Mutating a minibinder against poly(A) polymerase

The target is poly(A) polymerase from Eubacteriales, possibly a single domain of it: MKLKSSLDLERFFTAVRHCQGKVTFETEEGDSLNLKSALCLFVFTAASRDNFAHLSGKVVCQLPEDERLLAPFAEADG

The starting minibinder is: SDEEDIIIEILRIGRKVLAETDDEETILAAFEIIFEQDARLNPGETSTATYEEARRFLLRILRRRREAE

Predicted complex (target, then binder):
């Protein structure tokens, strides 16, 4: 799922922490960032400073039911 | 909870460091400190592979910053 270009990171990462399965941010360059890791949280914050919409990536939930928790942060036509 | 407070604190530190400096040495130093804290607090979530992926991604962002400047 693609993230909105305007994103409340605190609420997003809180929602990720409520997911039951693994949640990753995956890019066309082959990155796979574990969004439940605080280290990856720091790096993701750095990316959002540089206009997050320019990152070619998507959020992937290991458990499809977790997508409901992240839907508010998803771009509608993504 | 203590875990949520730490996540909020890391977000706050990250935004502050990244807003106040473009110095790569400083940004990388903050990254290493957060890794040490994350490994201590969440030993199951931050592996060597997680570290390597995060570092590679951070270095790419910093490179893009230099090129955009």
């Amino acid at each position: 799922m693609k993230l909105k270009s305007s994103l409340d990171l605190e609420r997003f990462f809180t929602a990720v922490r409520h997911c039951q399965g693994k949640v990753t941010f995956e890019t066309e360059e082959g990155d796979s960032l574990n969004l439940k890791s605080a280290l990856c949280l720091f790096v993701f914050t750095a990316a959002s400073r540089d206009n997050f919409a320019h990152l070619s990536g998507k959020v992937v939930c290991q458990l499809p039911e977790d997508e409901r928790l992240l839907a508010p942060f998803a771009e509608a036509d993504g | 909870s203590d875990e949520e407070d730490i996540i909020i604190e890391i977000l706050r530190i990250g935004r502050k460091v990244l807003a106040e400096t473009d110095d790569e040495e400083t940004i990388l130093a903050a990254f290493e400190i957060i890794f040490e804290q994350d490994a201590r607090l969440n030993p199951g979530e931050t592996s060597t592979a997680t570290y390597e992926e995060a570092r590679r991604f951070l270095l790419r962002i910093l490179r893009r910053r230099r090129e955009a400047e």

All structures and changes in binding described here are computed predictions, not measurements.

1. I7Y, in the binder's first helix, is expected to make little difference. Ile7 rests against target Arg17 and Leu41. Tyrosine keeps these contacts, reaches target Lys36 and Ala38, and hydrogen-bonds to the backbone of target Leu35, but binder Glu45 loses a backbone hydrogen bond to target Asn34. Added contacts need not improve a design, and the starting binder remains the parent sequence.

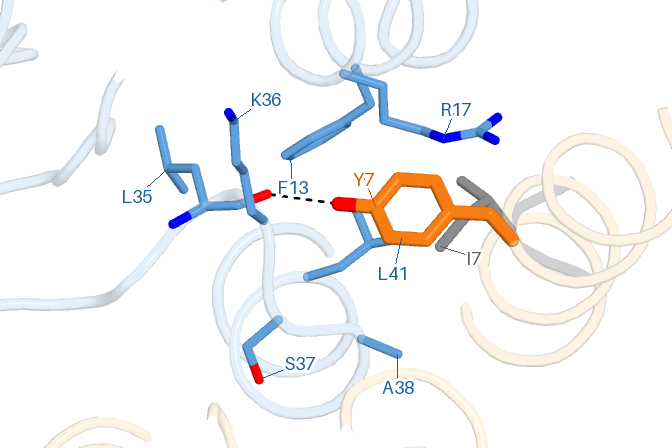
I7Y near target Arg17, Leu35 and Leu41, with the old side chain in gray, the new one in orange and target residues in blue. Throughout, dashed lines are the polar contacts of just the one model drawn; only those that persist from model to model count as bonds in the text.

2. Combining I7Y with R64K and R65D in the third helix is also expected to be neutral. Tyr7 now hydrogen-bonds to the backbone of target Lys36, and position 64 trades a salt bridge with target Glu29 for contact with target His54. Arg65 pairs with target Asp50 while lying beside the like-charged Arg49. Asp65 reverses this arrangement, probably exchanging one repulsion for another. None of the mutations is kept.

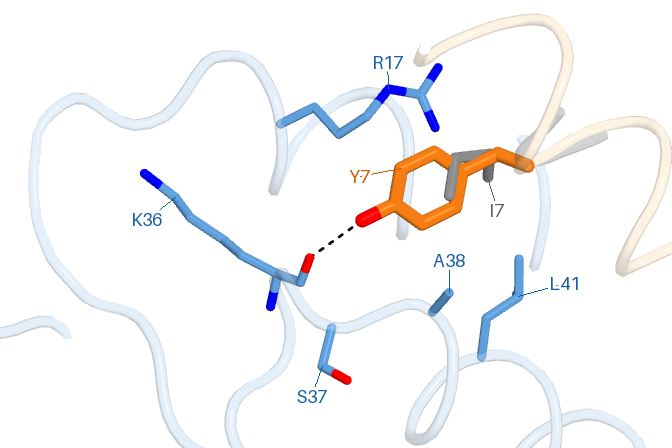
I7Y beside target Arg17, Lys36 and Leu41.

3. I7V is expected neither to help nor to hurt. The shorter valine loses target Arg17 but still meets target Leu41, suggesting that position 7 tolerates some variation in size. Ile7 stays.

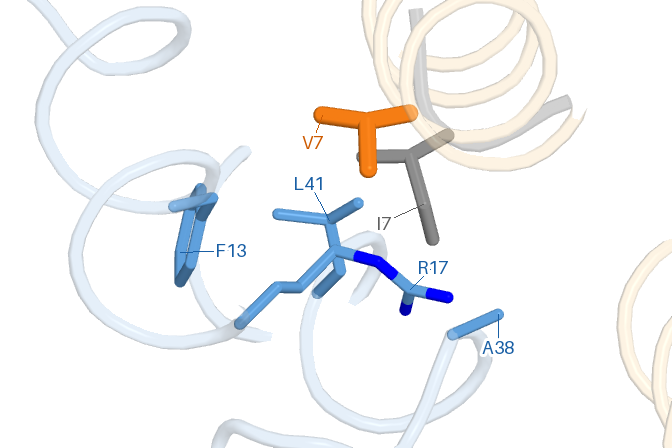
I7V with target Phe13, Arg17 and Leu41.

4. E53S, in the third helix, leaves predicted binding about the same. Glu53 sits near the like-charged target Asp31 and hydrogen-bonds to the backbone of target Ser32, whereas serine simply touches Asp31. Any relief from repulsion may be offset by hydrogen bonds lost here and at binder Asp38 and Glu45. The parent sequence is unchanged.

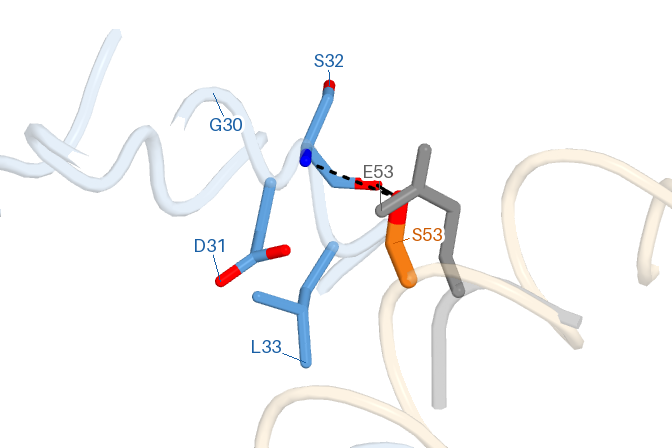
E53S next to target Asp31 and Ser32.

5. No real change is expected from R64V. Valine gives up the salt bridge to target Glu29 and finds no lasting partner, so that bridge appears to contribute little, as is common for charge pairs exposed to water. The mutation is not kept.

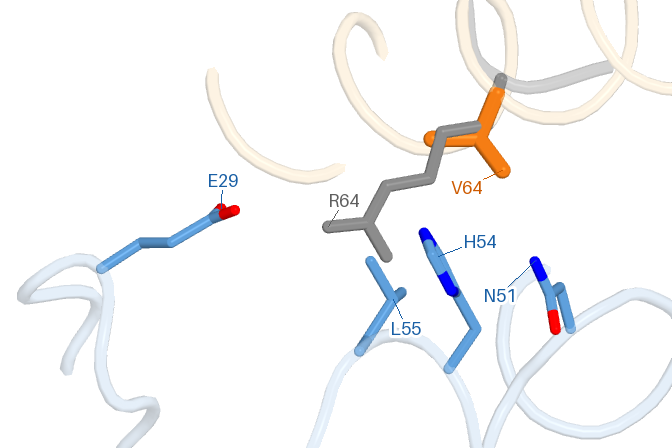
R64V with target Glu29, His54 and Leu55.

6. A54R, in the third helix, is expected to hurt. Ala54 only grazes target Leu33, Leu39, Cys40 and Val43. Arginine hydrogen-bonds to target Ser37 and leans on Leu39, while binder Tyr51 loses its contact with that leucine. A long, charged side chain probably fits poorly in this hydrophobic patch, and Ala54 stays.

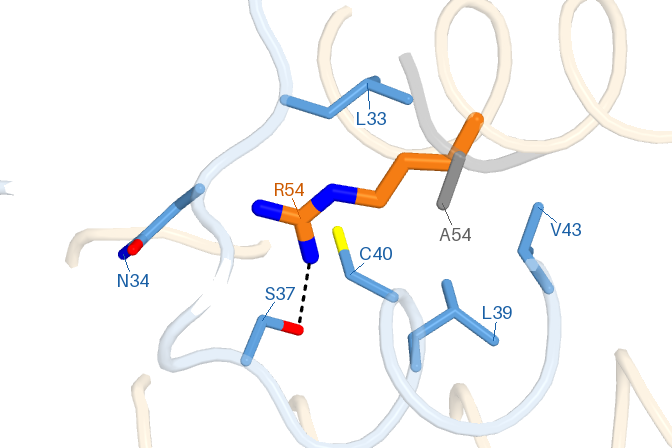
A54R among target Leu33, Ser37, Leu39 and Val43.

7. One helical turn away, Y51I is expected to hurt as well. Both side chains contact target Leu39, but the mutant loses the backbone hydrogen bond from binder Glu45 to target Asn34 and the contact between binder Phe57 and target Asp31. The neutral E53S mutant loses these too, so the contacts do not explain the result. Tyr51 is retained.

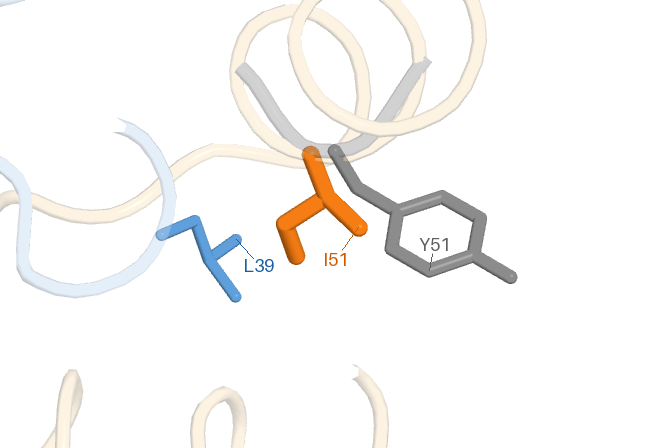
Y51I beside target Leu39.

8. R64A is expected to help. Alanine drops the salt bridge with target Glu29 and settles against target His54, while binder Arg65 loses its bridge to target Asp50. Lysine also reached His54 in mutant 2, and valine also removed the charge, both without benefit. Alanine's small size and strong preference for helices may make the difference. This mutant becomes the parent sequence.

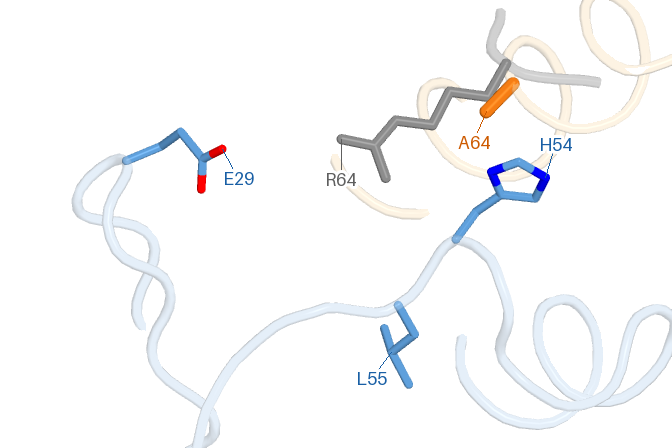
R64A near target Glu29, His54 and Leu55.

9. I10D, in the first helix, is expected to hurt. Ile10 lies against target Ala38 and Leu41, which aspartate scarcely reaches, and binder Ile7 also loses hold of that leucine. The likely cost is replacing hydrophobic packing with a charge that has no partner. Ile10 stays.

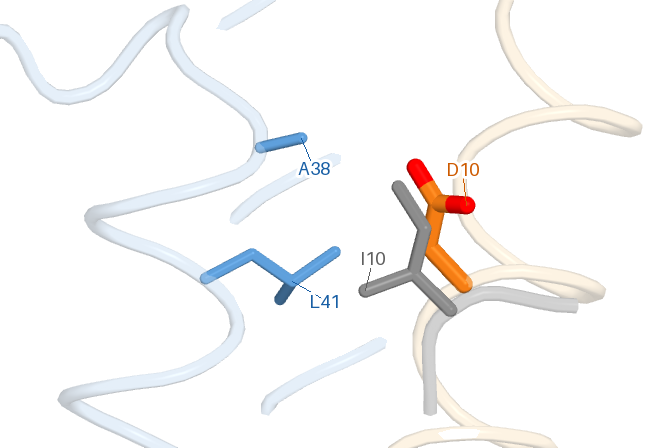
I10D facing target Ala38 and Leu41.

10. Together, I8A, F35Y and E53R, one in each helix, are expected to help. Ala8 largely withdraws from target Glu10, and Tyr35 preserves the aromatic contact with target Leu39. Arg53 only brushes target Ser32 and Leu33, losing the hydrogen bond to the Ser32 backbone but removing a negative charge near target Asp31. Better charge balance may contribute, although E53S removed that charge without gain and no mutation here is tested alone. All three enter the parent sequence.

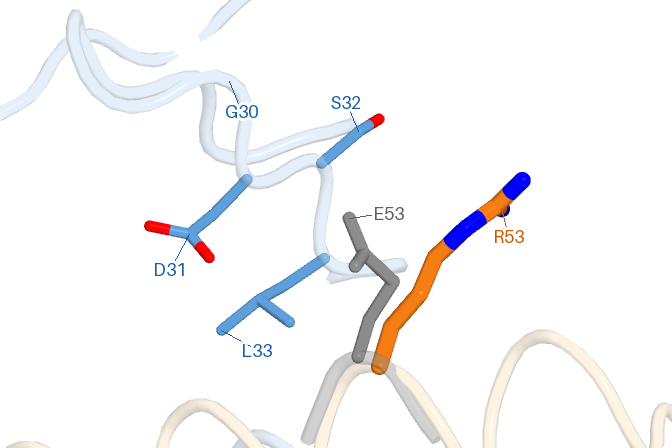
E53R with target Asp31, Ser32 and Leu33.

11. The combination of I7F, R15W and R60Y is expected to hurt badly. In the first helix, Phe7 exchanges target Glu10 and Phe13 for Arg17, and Trp15 presses on target Thr45. Binder Ile10 and Leu11 lose target Leu41 and Leu9, respectively. In the third helix, Tyr60 forfeits the salt bridge to target Asp31. Either the added bulk or the lost bridge could be responsible, and the mutant is discarded.

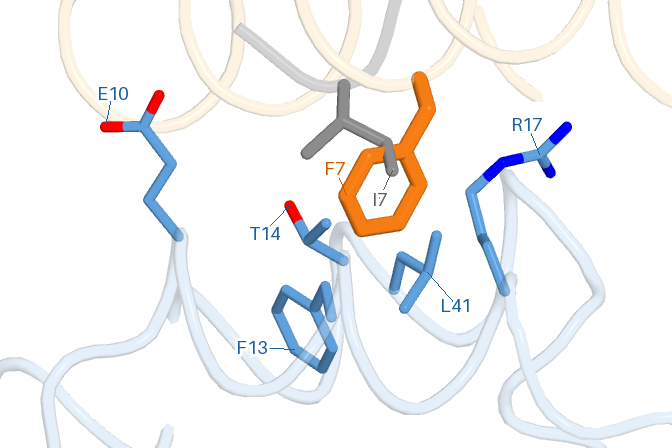
I7F among target Glu10, Phe13, Arg17 and Leu41.

12. F57L, in the third helix, is expected to help. Leucine keeps the hydrophobic contacts with target Leu33, Val43 and Leu55 while releasing target Phe25, Thr27 and Asp31. Binder Arg56 gains a salt bridge to Asp31. The smaller side chain may fill the nonpolar patch while leaving that acid room for a charged partner. Leu57 joins the parent sequence.

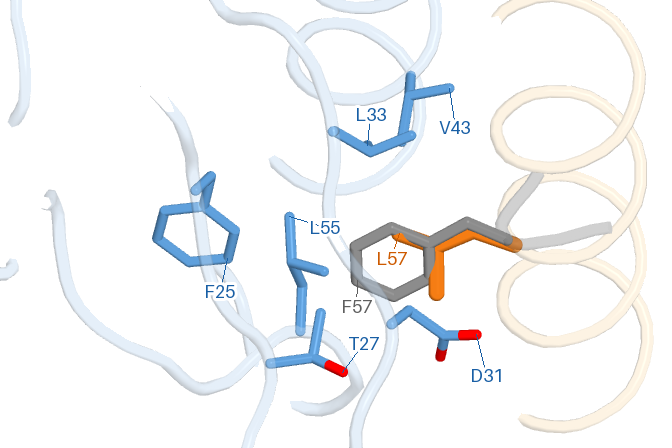
F57L with target Asp31, Leu33, Val43 and Leu55.

13. A mutant carrying E3K, R15T and L57I is expected to hurt binding greatly. In the first helix, Lys3 turns a salt bridge with target Arg17 into a meeting of like charges, while position 15 remains marginal to target Thr45. Ile57 keeps target Leu33 but trades Val43 and Leu55 for Asp31. Both repulsion and isoleucine's different branching are plausible causes. The parent sequence stands.

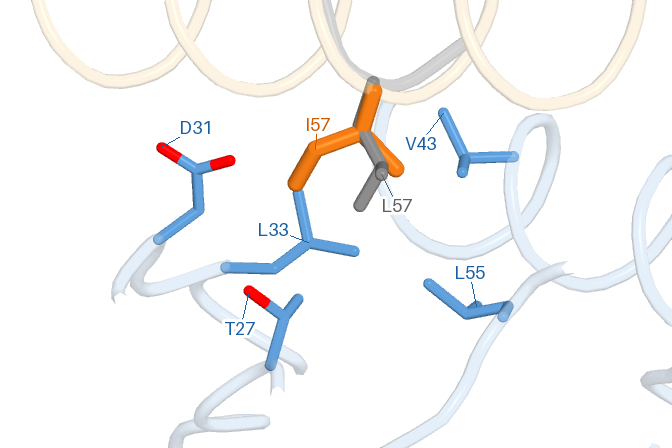
L57I near target Asp31, Leu33, Val43 and Leu55.

14. I27N and D38E in the second helix, together with A54N, are expected to hurt. Asn27 nearly loses target Phe42, which isoleucine covered. Glu38 adds hydrogen bonds to target Ser37 and the backbone of target Leu39, and Asn54 reaches target Val43, but binder Glu3 loses its bridge to target Arg17. The new contacts apparently cannot repay the losses, and nothing is carried forward.

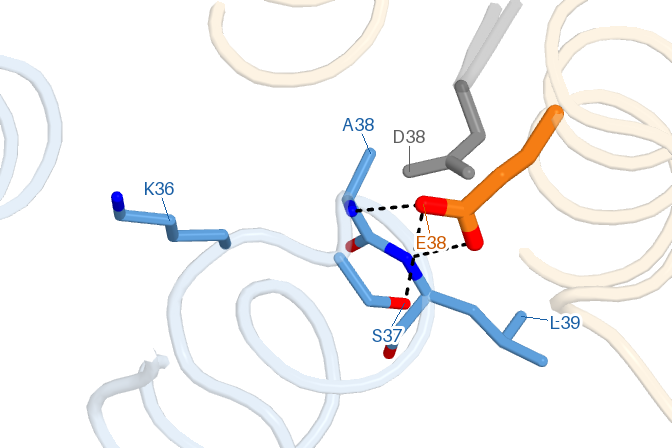
D38E beside target Ser37, Ala38 and Leu39.

15. A19L, I27N and D38E are together expected to hurt severely. Position 19, in the first helix, has no lasting target contact with either side chain. Glu38 touches target Ala38 without aspartate's hydrogen bond to its backbone. Binder Asn27 and Leu18 both pull away from target Phe42, and binder Leu41 loses target Arg17 and Ala38. Uncovering Phe42 may be part of the cost. The mutant is dropped.

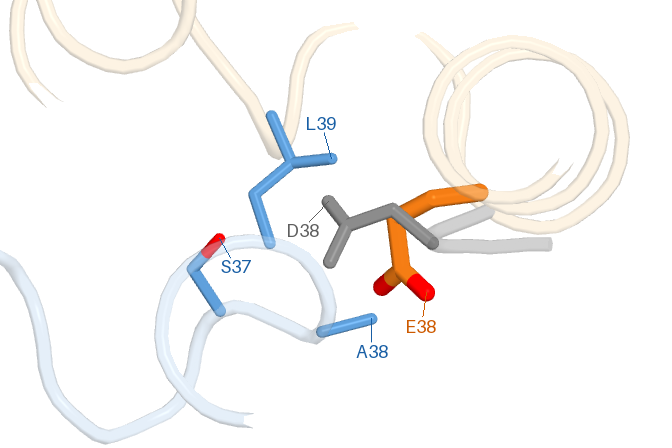
D38E with target Ser37, Ala38 and Leu39.

16. R15Q with I27N and A54N is likewise expected to hurt a great deal. Gln15 hardly meets target Thr45, and Asn54 contacts target Leu39 and Val43. Once more, binder positions 18 and 27 lose their packing against target Phe42. Every mutant containing I27N fares worse, which implicates it without isolating it. The parent sequence is retained.

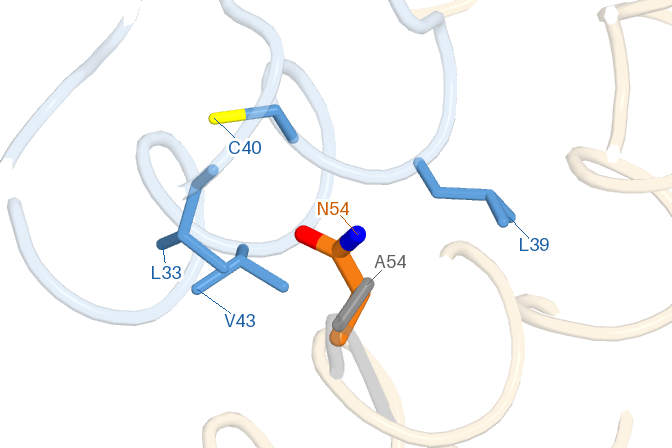
A54N among target Leu33, Leu39, Cys40 and Val43.

17. R15Q alone is expected to have little effect and is not kept. Like arginine, glutamine only skims target Thr45, though binder Leu57 shifts from target Val43 and Leu55 toward Thr27. This suggests that the damage in mutant 16 comes mainly from I27N, A54N or both.

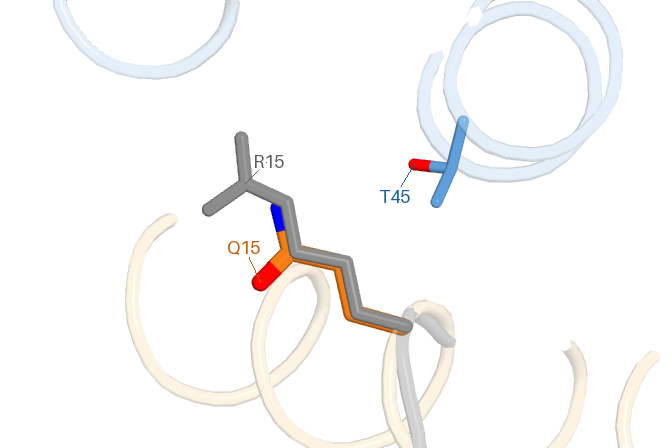
R15Q next to target Thr45.

The best design carries I8A, F35Y, E53R, F57L and R64A. Its interface is modelled with confidence, and it is predicted to bind far better than the starting minibinder: SDEEDIIAEILRIGRKVLAETDDEETILAAFEIIYEQDARLNPGETSTATYERARRLLLRILRARREAE

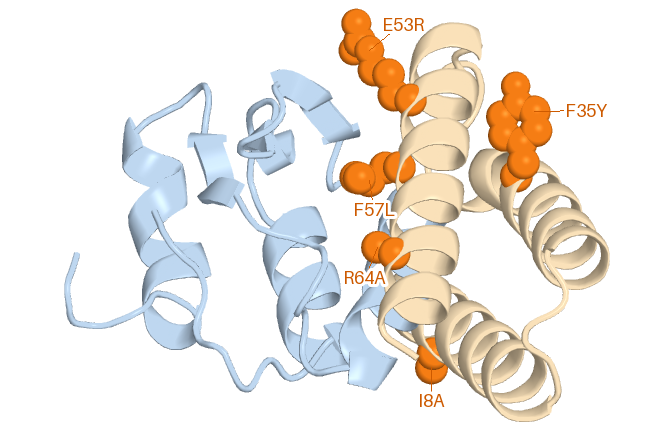
The final complex, with the target in pale blue, the binder in pale orange and side chains that differ from the start as orange spheres.

The predictions favor a binder that covers the target's Ala38, Leu39, Leu41 and Phe42 with nonpolar side chains. Binder Ile7, Ile10, Leu18, Ile27, Phe31 and Ile34 provide much of this cover, joined by the rings of Tyr35 and Tyr51. In the third helix, the predictions prefer tyrosine to isoleucine at 51, a small alanine at 54 and 64, and leucine at 57 against target Leu33, Val43 and Leu55.

Around this core, the favored design pairs binder Glu3 with target Arg17, binder Asp22 with target Arg49, and binder Arg56 and Arg60 with the target's acidic Glu29 and Asp31 patch, while binder Asp38 hydrogen-bonds to the backbone of target Ala38. The clearest things to avoid are an acid at binder position 10 and a long, charged residue at 54. With less certainty, because they appear only in combinations, the predictions also disfavor a polar residue at 27, a positive charge at 3, and bulky rings at 7 and 15 together with the loss of Arg60.